Student: Which surface does this antibody Fv cover? Its target is an intracellular sulfur oxidation protein of the DsrE/DsrF family, from Pseudomonadota.

Target: MSENAVMRVVLHAPTPDALLRARNNAANLLREAPKAQIKIVVNAQAVVAALDSPHETLDAATWLCPNTLQRANRQTRDPLQVLPHGAILELAQLQQEGWLYVRA

Starting design: VH: QITLKESGPTLVKPTQTLTLTCTFSGFSFDNPDIYLSWIRQPPGKALEWLALINRKSVSANNPSLKSRLTVTKDTSKNQVVLTMTNMDPVDTATYYCARILDDYIIEYWGQGTLVTVSS VL: DIQMTQSPSSLSTSVGDRVTITCRASQGIYDELAWYQQKPGKAPKLLIYEASTLQSGVASRFSGSGSGTDFTFTISSLQPEDVATYFCQQYFSIPPTFGQGTKLEIK

This is the structural model for those sequences.
Amino acid sequence: MSENAVMRVVLHAPTPDALLRARNNAANLLREAPKAQIKIVVNAQAVVAALDSPHETLDAATWLCPNTLQRANRQTRDPLQVLPHGAILELAQLQQEGWLYVRA
Amino acid sequence: QITLKESGPTLVKPTQTLTLTCTFSGFSFDNPDIYLSWIRQPPGKALEWLALINRKSVSANNPSLKSRLTVTKDTSKNQVVLTMTNMDPVDTATYYCARILDDYIIEYWGQGTLVTVSS
Amino acid sequence: DIQMTQSPSSLSTSVGDRVTITCRASQGIYDELAWYQQKPGKAPKLLIYEASTLQSGVASRFSGSGSGTDFTFTISSLQPEDVATYFCQQYFSIPPTFGQGTKLEIK
Repeated sequence: MSENAVMRVVLHAPTPDALLRARNNAANLLREAPKAQIKIVVNAQAVVAALDSPHETLDAATWLCPNTLQRANRQTRDPLQVLPHGAILELAQLQQEGWLYVRA
Repeated sequence: QITLKESGPTLVKPTQTLTLTCTFSGFSFDNPDIYLSWIRQPPGKALEWLALINRKSVSANNPSLKSRLTVTKDTSKNQVVLTMTNMDPVDTATYYCARILDDYIIEYWGQGTLVTVSS
Repeated sequence: DIQMTQSPSSLSTSVGDRVTITCRASQGIYDELAWYQQKPGKAPKLLIYEASTLQSGVASRFSGSGSGTDFTFTISSLQPEDVATYFCQQYFSIPPTFGQGTKLEIK
């Protein structure tokens, strides 16, 4: 890692269809680049979709917008992660930190 | 009635630091779905997003300007402050304060303030 | 970043005329596009979001259409109070980006 660039990619999914695409994109990227760091950031309608449709290997890399969780009156489940603040702010901060942003 | 008003200098010399204040009223900045943002428009050019800040003072800047921008808030004064260092004539623009939702739709805008950068 | 190309840059027409302004995105953005109006000396105002949904309190003579890359904003019958600059904004991807605006005047 230290001498080769580690690709850091954040996949943004605000809809159920975008979540499906993000999961496929993440799986394909990890197959081609196993050392890549991936976050799937979900907000809006994708939050409930992620809660209701578990993904065996990618849920641990999937981050839910806390604002949307609160609006939906839903609790997260393991291994899904919860962002420390709203998704649009987190996505902007990740881009500042050099993450490659992909809207799925 | 929701209002946002920008205030600060209208003329700045190159290399100086610009400080603009947005004073807002008509809402509580305690809703997690609300962000305050700075946006600018150079004369004859498209609007450019600069920065946003949430109710807990967590902020993010446009990467193209990141080291030049600082956004802070003073909740007791209903104010958000933009500081932009090392001003250059290309930074001449109308600067807007805005309230946005959790999807970058801009609900409310200030009138904007023109800042001219010239020697 | 997604570039938004807006046309025309200015337009002068008569009261009662139909006005059409276009906005093109450099890639598909579905319907995640908003239109704003800024009257002289006033703050900008949201008119339309989701390409075609009118914001509450906006006159029915304003409309929007389109999806993907090509979008249209229409004033069905121009009124004197519609003198303003109009601009589009995509909110599909971050950062949000804007068209450079269309200045609308009455002959």

Tutor: It covers a largely hydrophobic helix face, flanked by polar side chains and arginines. Every structure and binding outcome here is computed, not measured. Numbering is sequential along each chain, without an antibody scheme. Binder residues are marked heavy or light, and unmarked residues are the target's.

Student: The first design has heavy Asp102→Ser and light Tyr30→Asp. The original aspartate forms a salt bridge with Arg71, and the tyrosine grazes Arg21. Keep or toss, binding-wise?

Tutor: Toss; predicted binding worsens. No reliable pose emerges. Serine cannot pair its way into a salt bridge, which may matter, but either change could be responsible.

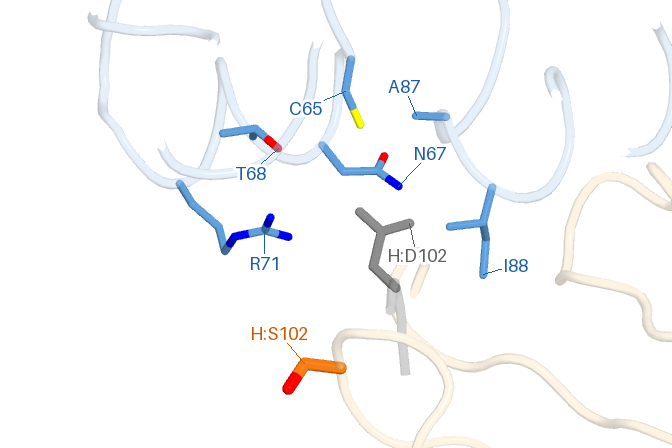
Heavy Asp102→Ser overlaid on the earlier pose near Asn67 and Arg71, with the old side chain gray, the new one orange and target residues blue. Each close-up shows one of several predicted models, with close polar atoms joined by dashes; some don't hold up in repeat predictions, and the text doesn't count them.

Student: Heavy Ala60 rests against Ala92 and Gln93, while light Phe92 lies against Arg103 and hydrogen-bonds to it through the backbone. Do heavy Ala60→Val and light Phe92→Tyr improve on the start?

Tutor: No, predicted binding declines, and the binder's placement is uncertain. Valine may crowd the helix, though the added hydroxyl cannot be ruled out.

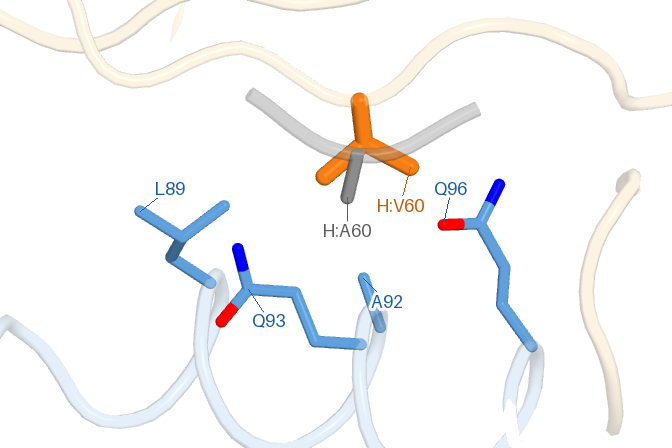
Heavy Ala60→Val beside target Ala92 and Gln93.

Student: Light Glu32 pairs with Arg103, and light Ile94 contacts Leu91 and Tyr101. Do light Glu32→Met and light Ile94→Gln damage the interface?

Tutor: Yes, binding is expected to suffer. There is no dependable pose to inspect, but removing a charge and making a hydrophobic contact polar could both hurt.

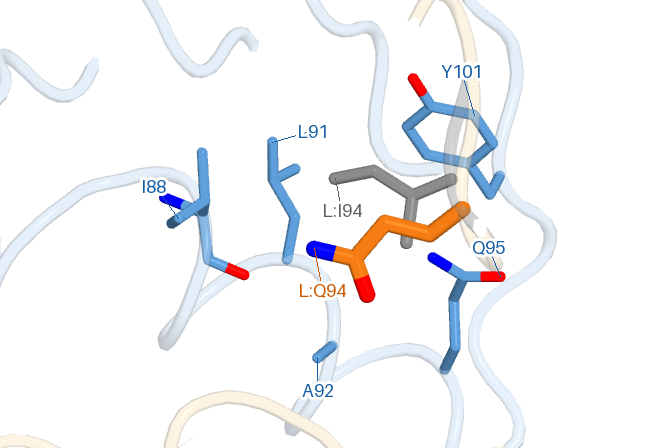
Light Ile94→Gln overlaid on the earlier pose near target Leu91 and Tyr101.

Student: Heavy Asp33 sits against Arg71 in a salt bridge, and heavy Asn54 touches Leu89. Briefly: heavy Asp33→Glu plus heavy Asn54→Ser, and binding?

Tutor: The pair impairs predicted binding and leaves the pose unsettled. Glutamate keeps the charge, while serine may be too short to cover Leu89, but neither change is isolated.

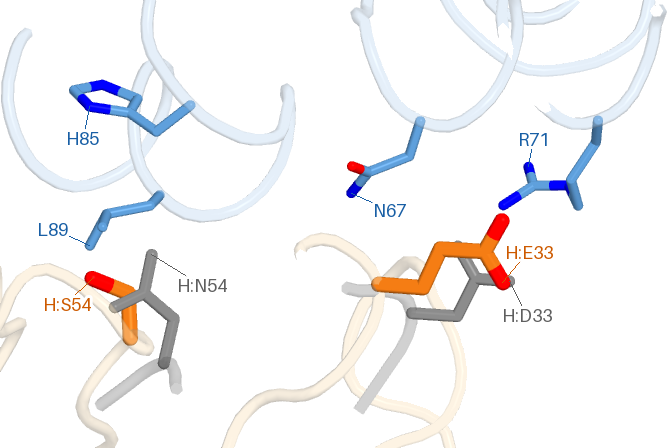
Heavy Asp33→Glu and heavy Asn54→Ser with target Arg71 and Leu89.

Student: How would you describe the impact of that same heavy Asp33→Glu, beside Arg71, combined with heavy Tyr104→Trp, where tyrosine leans on Ile88?

Tutor: Positive, by prediction, so both carry forward in the best design so far. Glutamate keeps the salt bridge and also reaches Asn67, as does heavy Asp102. Tryptophan only skims Ile88, and light Ile94 loses its packing with Tyr101. The longer acid may help, but the gain belongs to the pair.

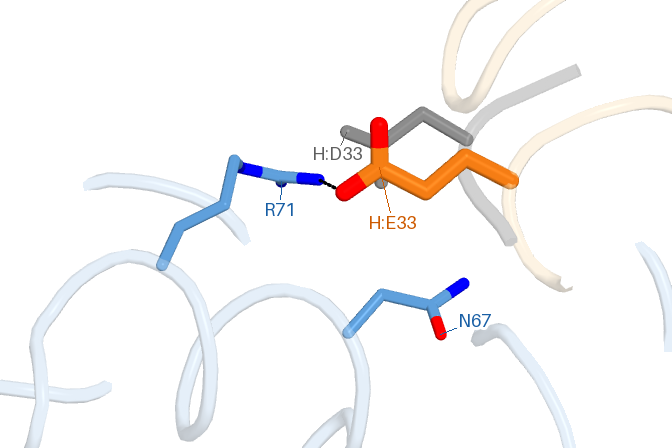
Heavy Asp33→Glu with target Asn67 and Arg71.

Student: Light Phe92→Asp replaces the ring against Arg103. Keep or toss?

Tutor: Toss; modelled binding worsens. Aspartate forms a salt bridge with Arg103, and its backbone hydrogen bond moves from Arg103 to Tyr101. Those contacts look reasonable and do not explain the decline.

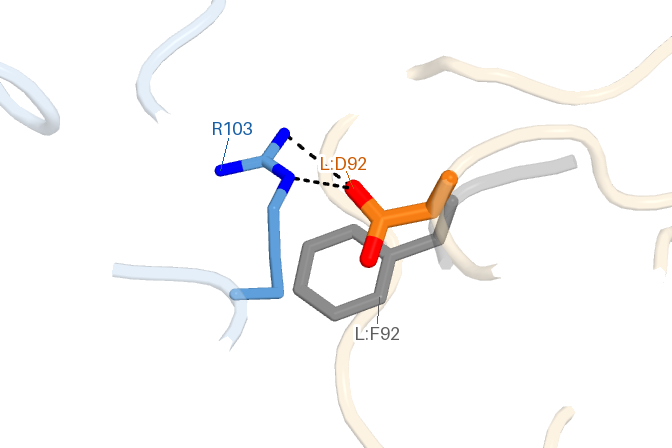
Light Phe92→Asp beside target Arg103.

Student: Light Ser93 touches Tyr101. Light Ile94 nestles against Ile88 and Leu91, with a backbone hydrogen bond to Gln95. Do light Ser93→Thr and light Ile94→Phe beat the best design so far?

Tutor: No, predicted binding declines sharply. Threonine touches Tyr101 and Arg103, but phenylalanine lies against Ala92 and Gln95 instead of Ile88 and Leu91. Light Phe92 also loses its hydrogen bond to Arg103. The new ring may be too bulky for isoleucine's niche.

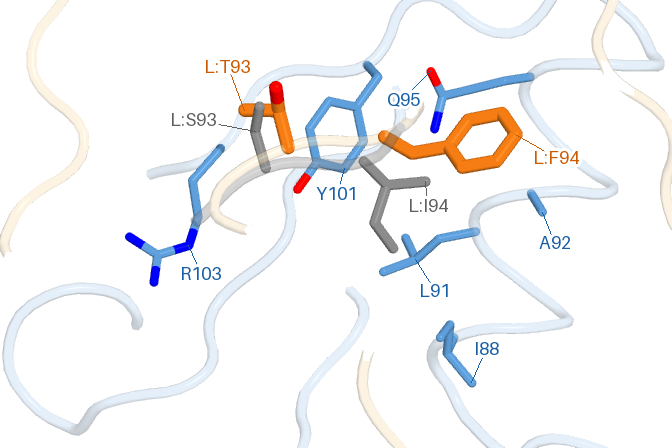
Light Ser93→Thr and light Ile94→Phe with target Leu91, Gln95 and Tyr101.

Student: Heavy Tyr35 covers Ile88 and Leu89, while light Tyr30 brushes Arg21. Do heavy Tyr35→Val and light Tyr30→Trp damage the interface?

Tutor: Yes, predicted binding suffers badly, with no trustworthy pose. Valine probably cannot reach across the hydrophobic patch as tyrosine does, although tryptophan may contribute to the loss.

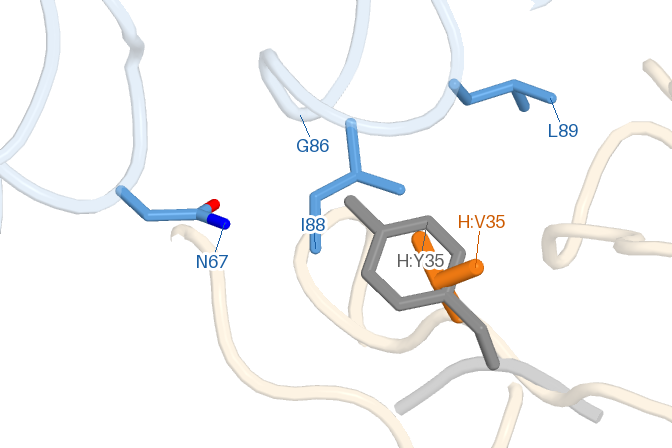
Heavy Tyr35→Val near target Ile88 and Leu89.

Student: Heavy Leu101 hardly reaches Ile88. Briefly: heavy Leu101→Asn and binding?

Tutor: It greatly improves predicted binding and joins the best design so far. Asparagine also hardly reaches Ile88, but heavy Trp104 now settles against Ile88 and Ala92. The benefit therefore seems indirect, perhaps through a loop shape that presents the tryptophan better.

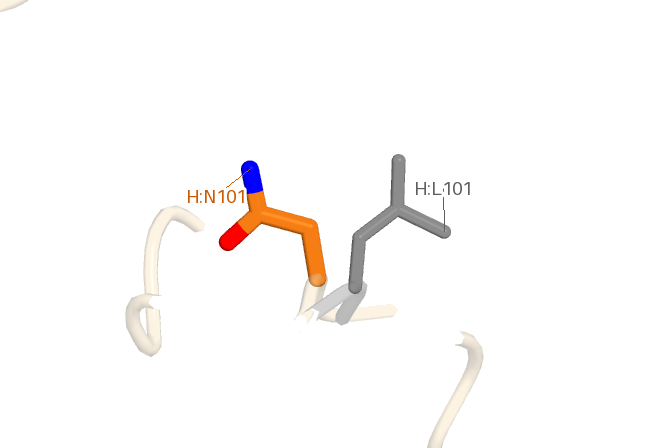
Heavy Leu101→Asn, with no target residue close enough to draw.

Student: Heavy Ser59 has a backbone hydrogen bond to Gln93. What is the impact of heavy Ser59→Leu together with the reversal heavy Asn101→Leu, at the fringe of Ile88?

Tutor: Strongly negative in the prediction, with no clear pose. Undoing the asparagine could account for that, so the effect of heavy Leu59 itself is unknown.

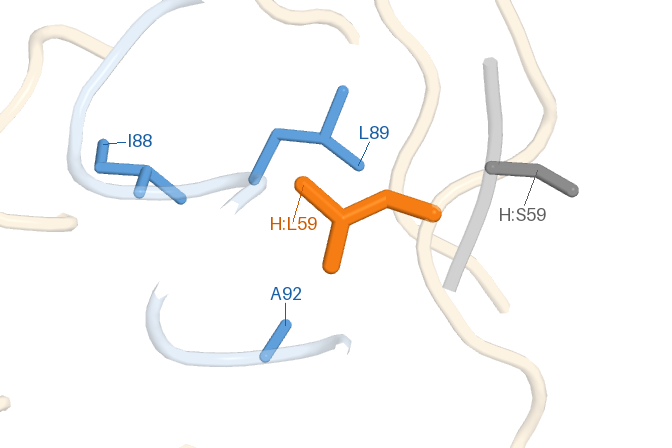
Heavy Ser59→Leu near target Ile88, Leu89 and Ala92.

Student: Heavy Ser59→Phe and heavy Ala60→Tyr replace the serine bonded to Gln93 and the alanine against Ala92 and Gln93. Keep or toss?

Tutor: Toss; computed binding is far worse, and the placement is unreliable. These positions lie close to the helix, where there is probably too little room for both rings.

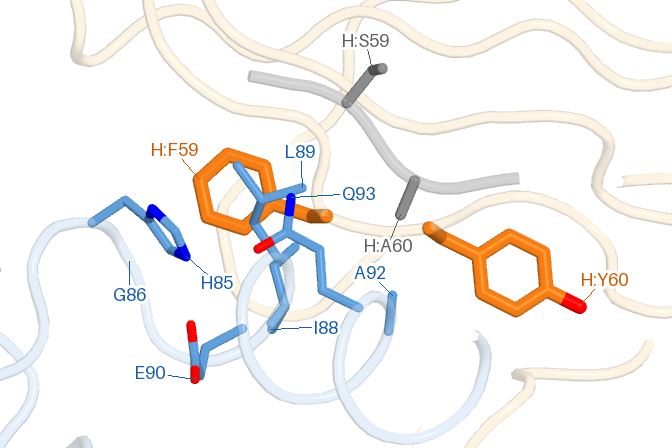
Heavy Ser59→Phe and heavy Ala60→Tyr overlaid on the earlier pose near target Leu89, Ala92 and Gln93.

Student: Heavy Asn54 and heavy Val58 both touch Leu89. Do heavy Asn54→Asp and heavy Val58→Asn improve on the best design so far?

Tutor: No, predicted binding is on a par, and neither carries forward. Both new residues still touch Leu89. Heavy Tyr35 loses that contact, while light Ile94 regains packing with Tyr101. This edge seems to tolerate polar side chains of similar size.

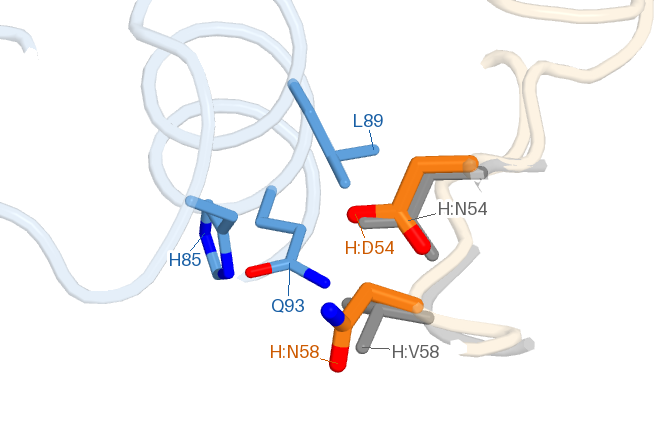
Heavy Asn54→Asp and heavy Val58→Asn with target His85, Leu89 and Gln93.

Student: Heavy Leu52 contacts Ile88 and Leu89. Light Ile94 contacts Ile88 and Leu91, with backbone hydrogen bonds to Gln95 and Tyr101. Do heavy Leu52→Ile and light Ile94→Met do damage?

Tutor: Yes, modelled binding suffers. Heavy Ile52 keeps only Ile88. Methionine touches Leu91, Ala92 and Tyr101 but loses Ile88 and the hydrogen bonds. Shape apparently matters even when the side chains stay hydrophobic.

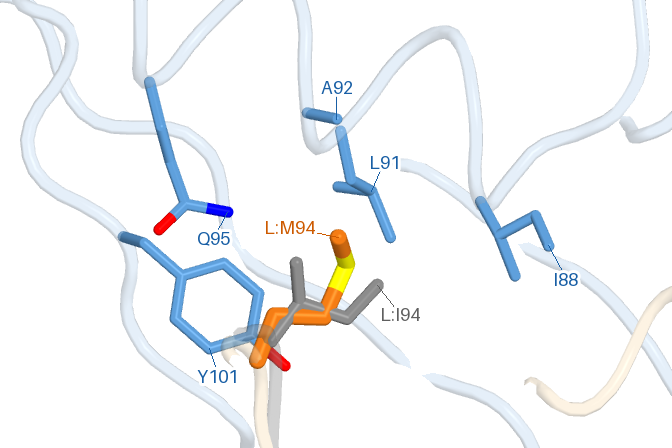
Light Ile94→Met among target Ile88, Leu91, Ala92 and Tyr101.

Student: Light Phe92 lies on Arg103, and light Ser93 on Tyr101. Briefly: light Phe92→Leu plus light Ser93→Pro, and binding?

Tutor: They severely impair predicted binding. Both keep their neighbors, but the backbone hydrogen bond to Arg103 disappears. Light Ile94, heavy Ala60 and heavy Trp104 lose helix contacts, though light Tyr30 gains contact with Arg103 and Ala104. Proline may distort the loop and shift the binder.

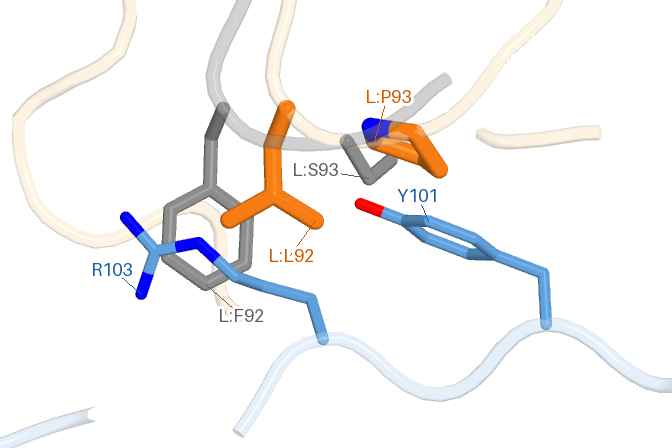
Light Phe92→Leu and light Ser93→Pro beside target Tyr101 and Arg103.

Student: Heavy Ile100 just grazes Ile88, and light Phe92 has its packing and backbone bond with Arg103. How would you describe the impact of heavy Ile100→Val with light Phe92→Asp?

Tutor: Positive, by prediction, and both enter the best design so far. Valine still only grazes Ile88. Aspartate takes over the Arg103 salt bridge from light Glu32, while light Tyr30 gains packing with Arg103 and light Ile94 with Tyr101. The same aspartate fares worse alone in the earlier design, so its value may depend on heavy Val100 or heavy Asn101, or valine may supply the gain.

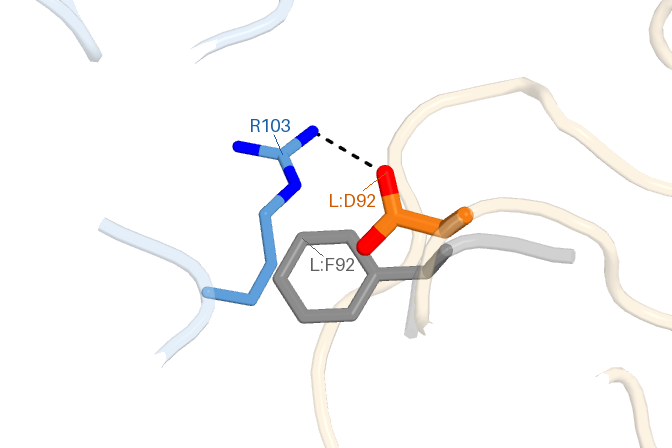
Light Phe92→Asp with target Arg103.

Student: Heavy Pro32 has a backbone hydrogen bond to Asn67, and heavy Trp104 spans Ile88 and Ala92. Heavy Pro32→Lys with heavy Trp104→Phe: keep or toss?

Tutor: Toss; predicted binding worsens. Lysine keeps the bond, leans on Asn67 and hydrogen-bonds to Gln70. Phenylalanine, however, misses Ala92, and light Ile94 loses hold of Tyr101. The smaller ring or the loss of proline's rigidity may outweigh the additions.

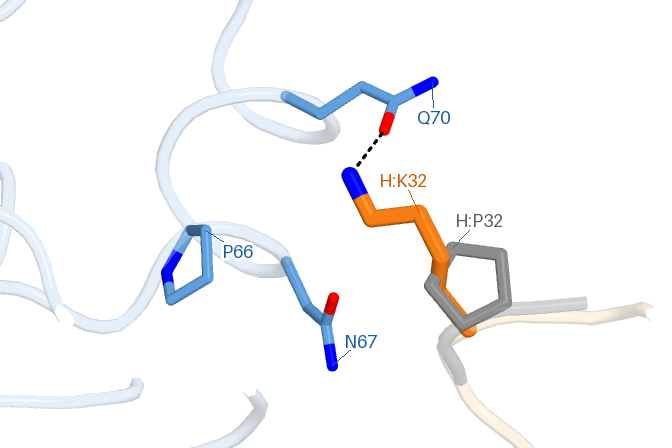
Heavy Pro32→Lys near target Pro66, Asn67 and Gln70.

Student: Heavy Glu33 rests against Asn67 and Arg71, forming a salt bridge with the latter. Does heavy Glu33→His improve on the best design so far?

Tutor: No, computed binding declines. Histidine keeps the packing and hydrogen-bonds to Gln70 and Arg71, but the salt bridge is gone. Those bonds seem a poor substitute for a negative charge.

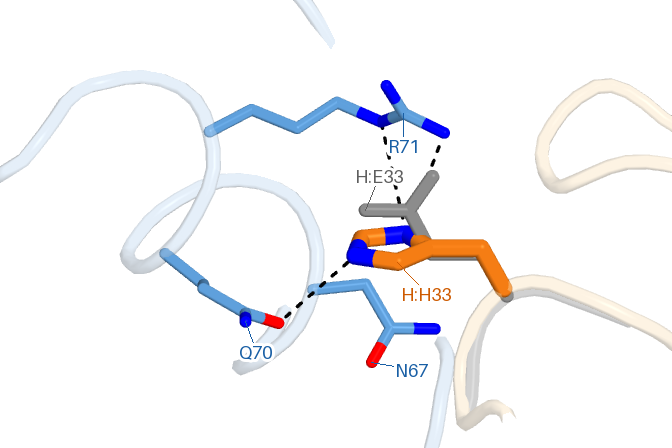
Heavy Glu33→His with target Asn67, Gln70 and Arg71.

Student: Which design ranks best overall?

Tutor: The one with heavy Asp33→Glu, heavy Ile100→Val, heavy Leu101→Asn, heavy Tyr104→Trp and light Phe92→Asp. It is predicted to bind far better than the start, with a confidently modelled interface.

Final design: VH: QITLKESGPTLVKPTQTLTLTCTFSGFSFDNPEIYLSWIRQPPGKALEWLALINRKSVSANNPSLKSRLTVTKDTSKNQVVLTMTNMDPVDTATYYCARVNDDWIIEYWGQGTLVTVSS VL: DIQMTQSPSSLSTSVGDRVTITCRASQGIYDELAWYQQKPGKAPKLLIYEASTLQSGVASRFSGSGSGTDFTFTISSLQPEDVATYFCQQYDSIPPTFGQGTKLEIK

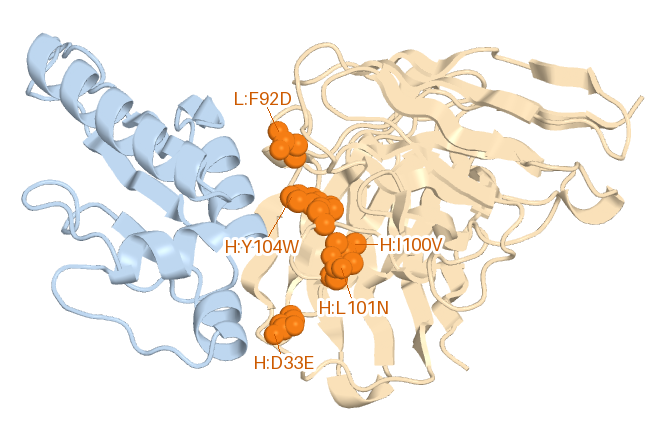
The final complex, with the target pale blue, the binder pale orange and side chains that differ from the start as orange spheres.

Student: So what does this target want from a binder?

Tutor: The predictions favor closely fitting hydrophobic side chains over Ile88, Leu89, Leu91 and Ala92: aromatic heavy Tyr35 and heavy Trp104, and aliphatic heavy Leu52 and light Ile94. Around them they favor acids, with heavy Glu33 and heavy Asp102 facing Arg71 and Asn67, and, in the final setting, light Asp92 facing Arg103. They also prefer asparagine to leucine at heavy 101, although it scarcely meets the target, and tolerate polar residues of similar size at heavy 54 and 58.

Since most changes come in pairs, the cautions are less certain. The predictions argue against removing the acids near Arg71, shrinking the central aromatics, adding bulk at heavy 59 and 60, or reshaping light 93 and 94, where backbone hydrogen bonds appear to depend on a close fit.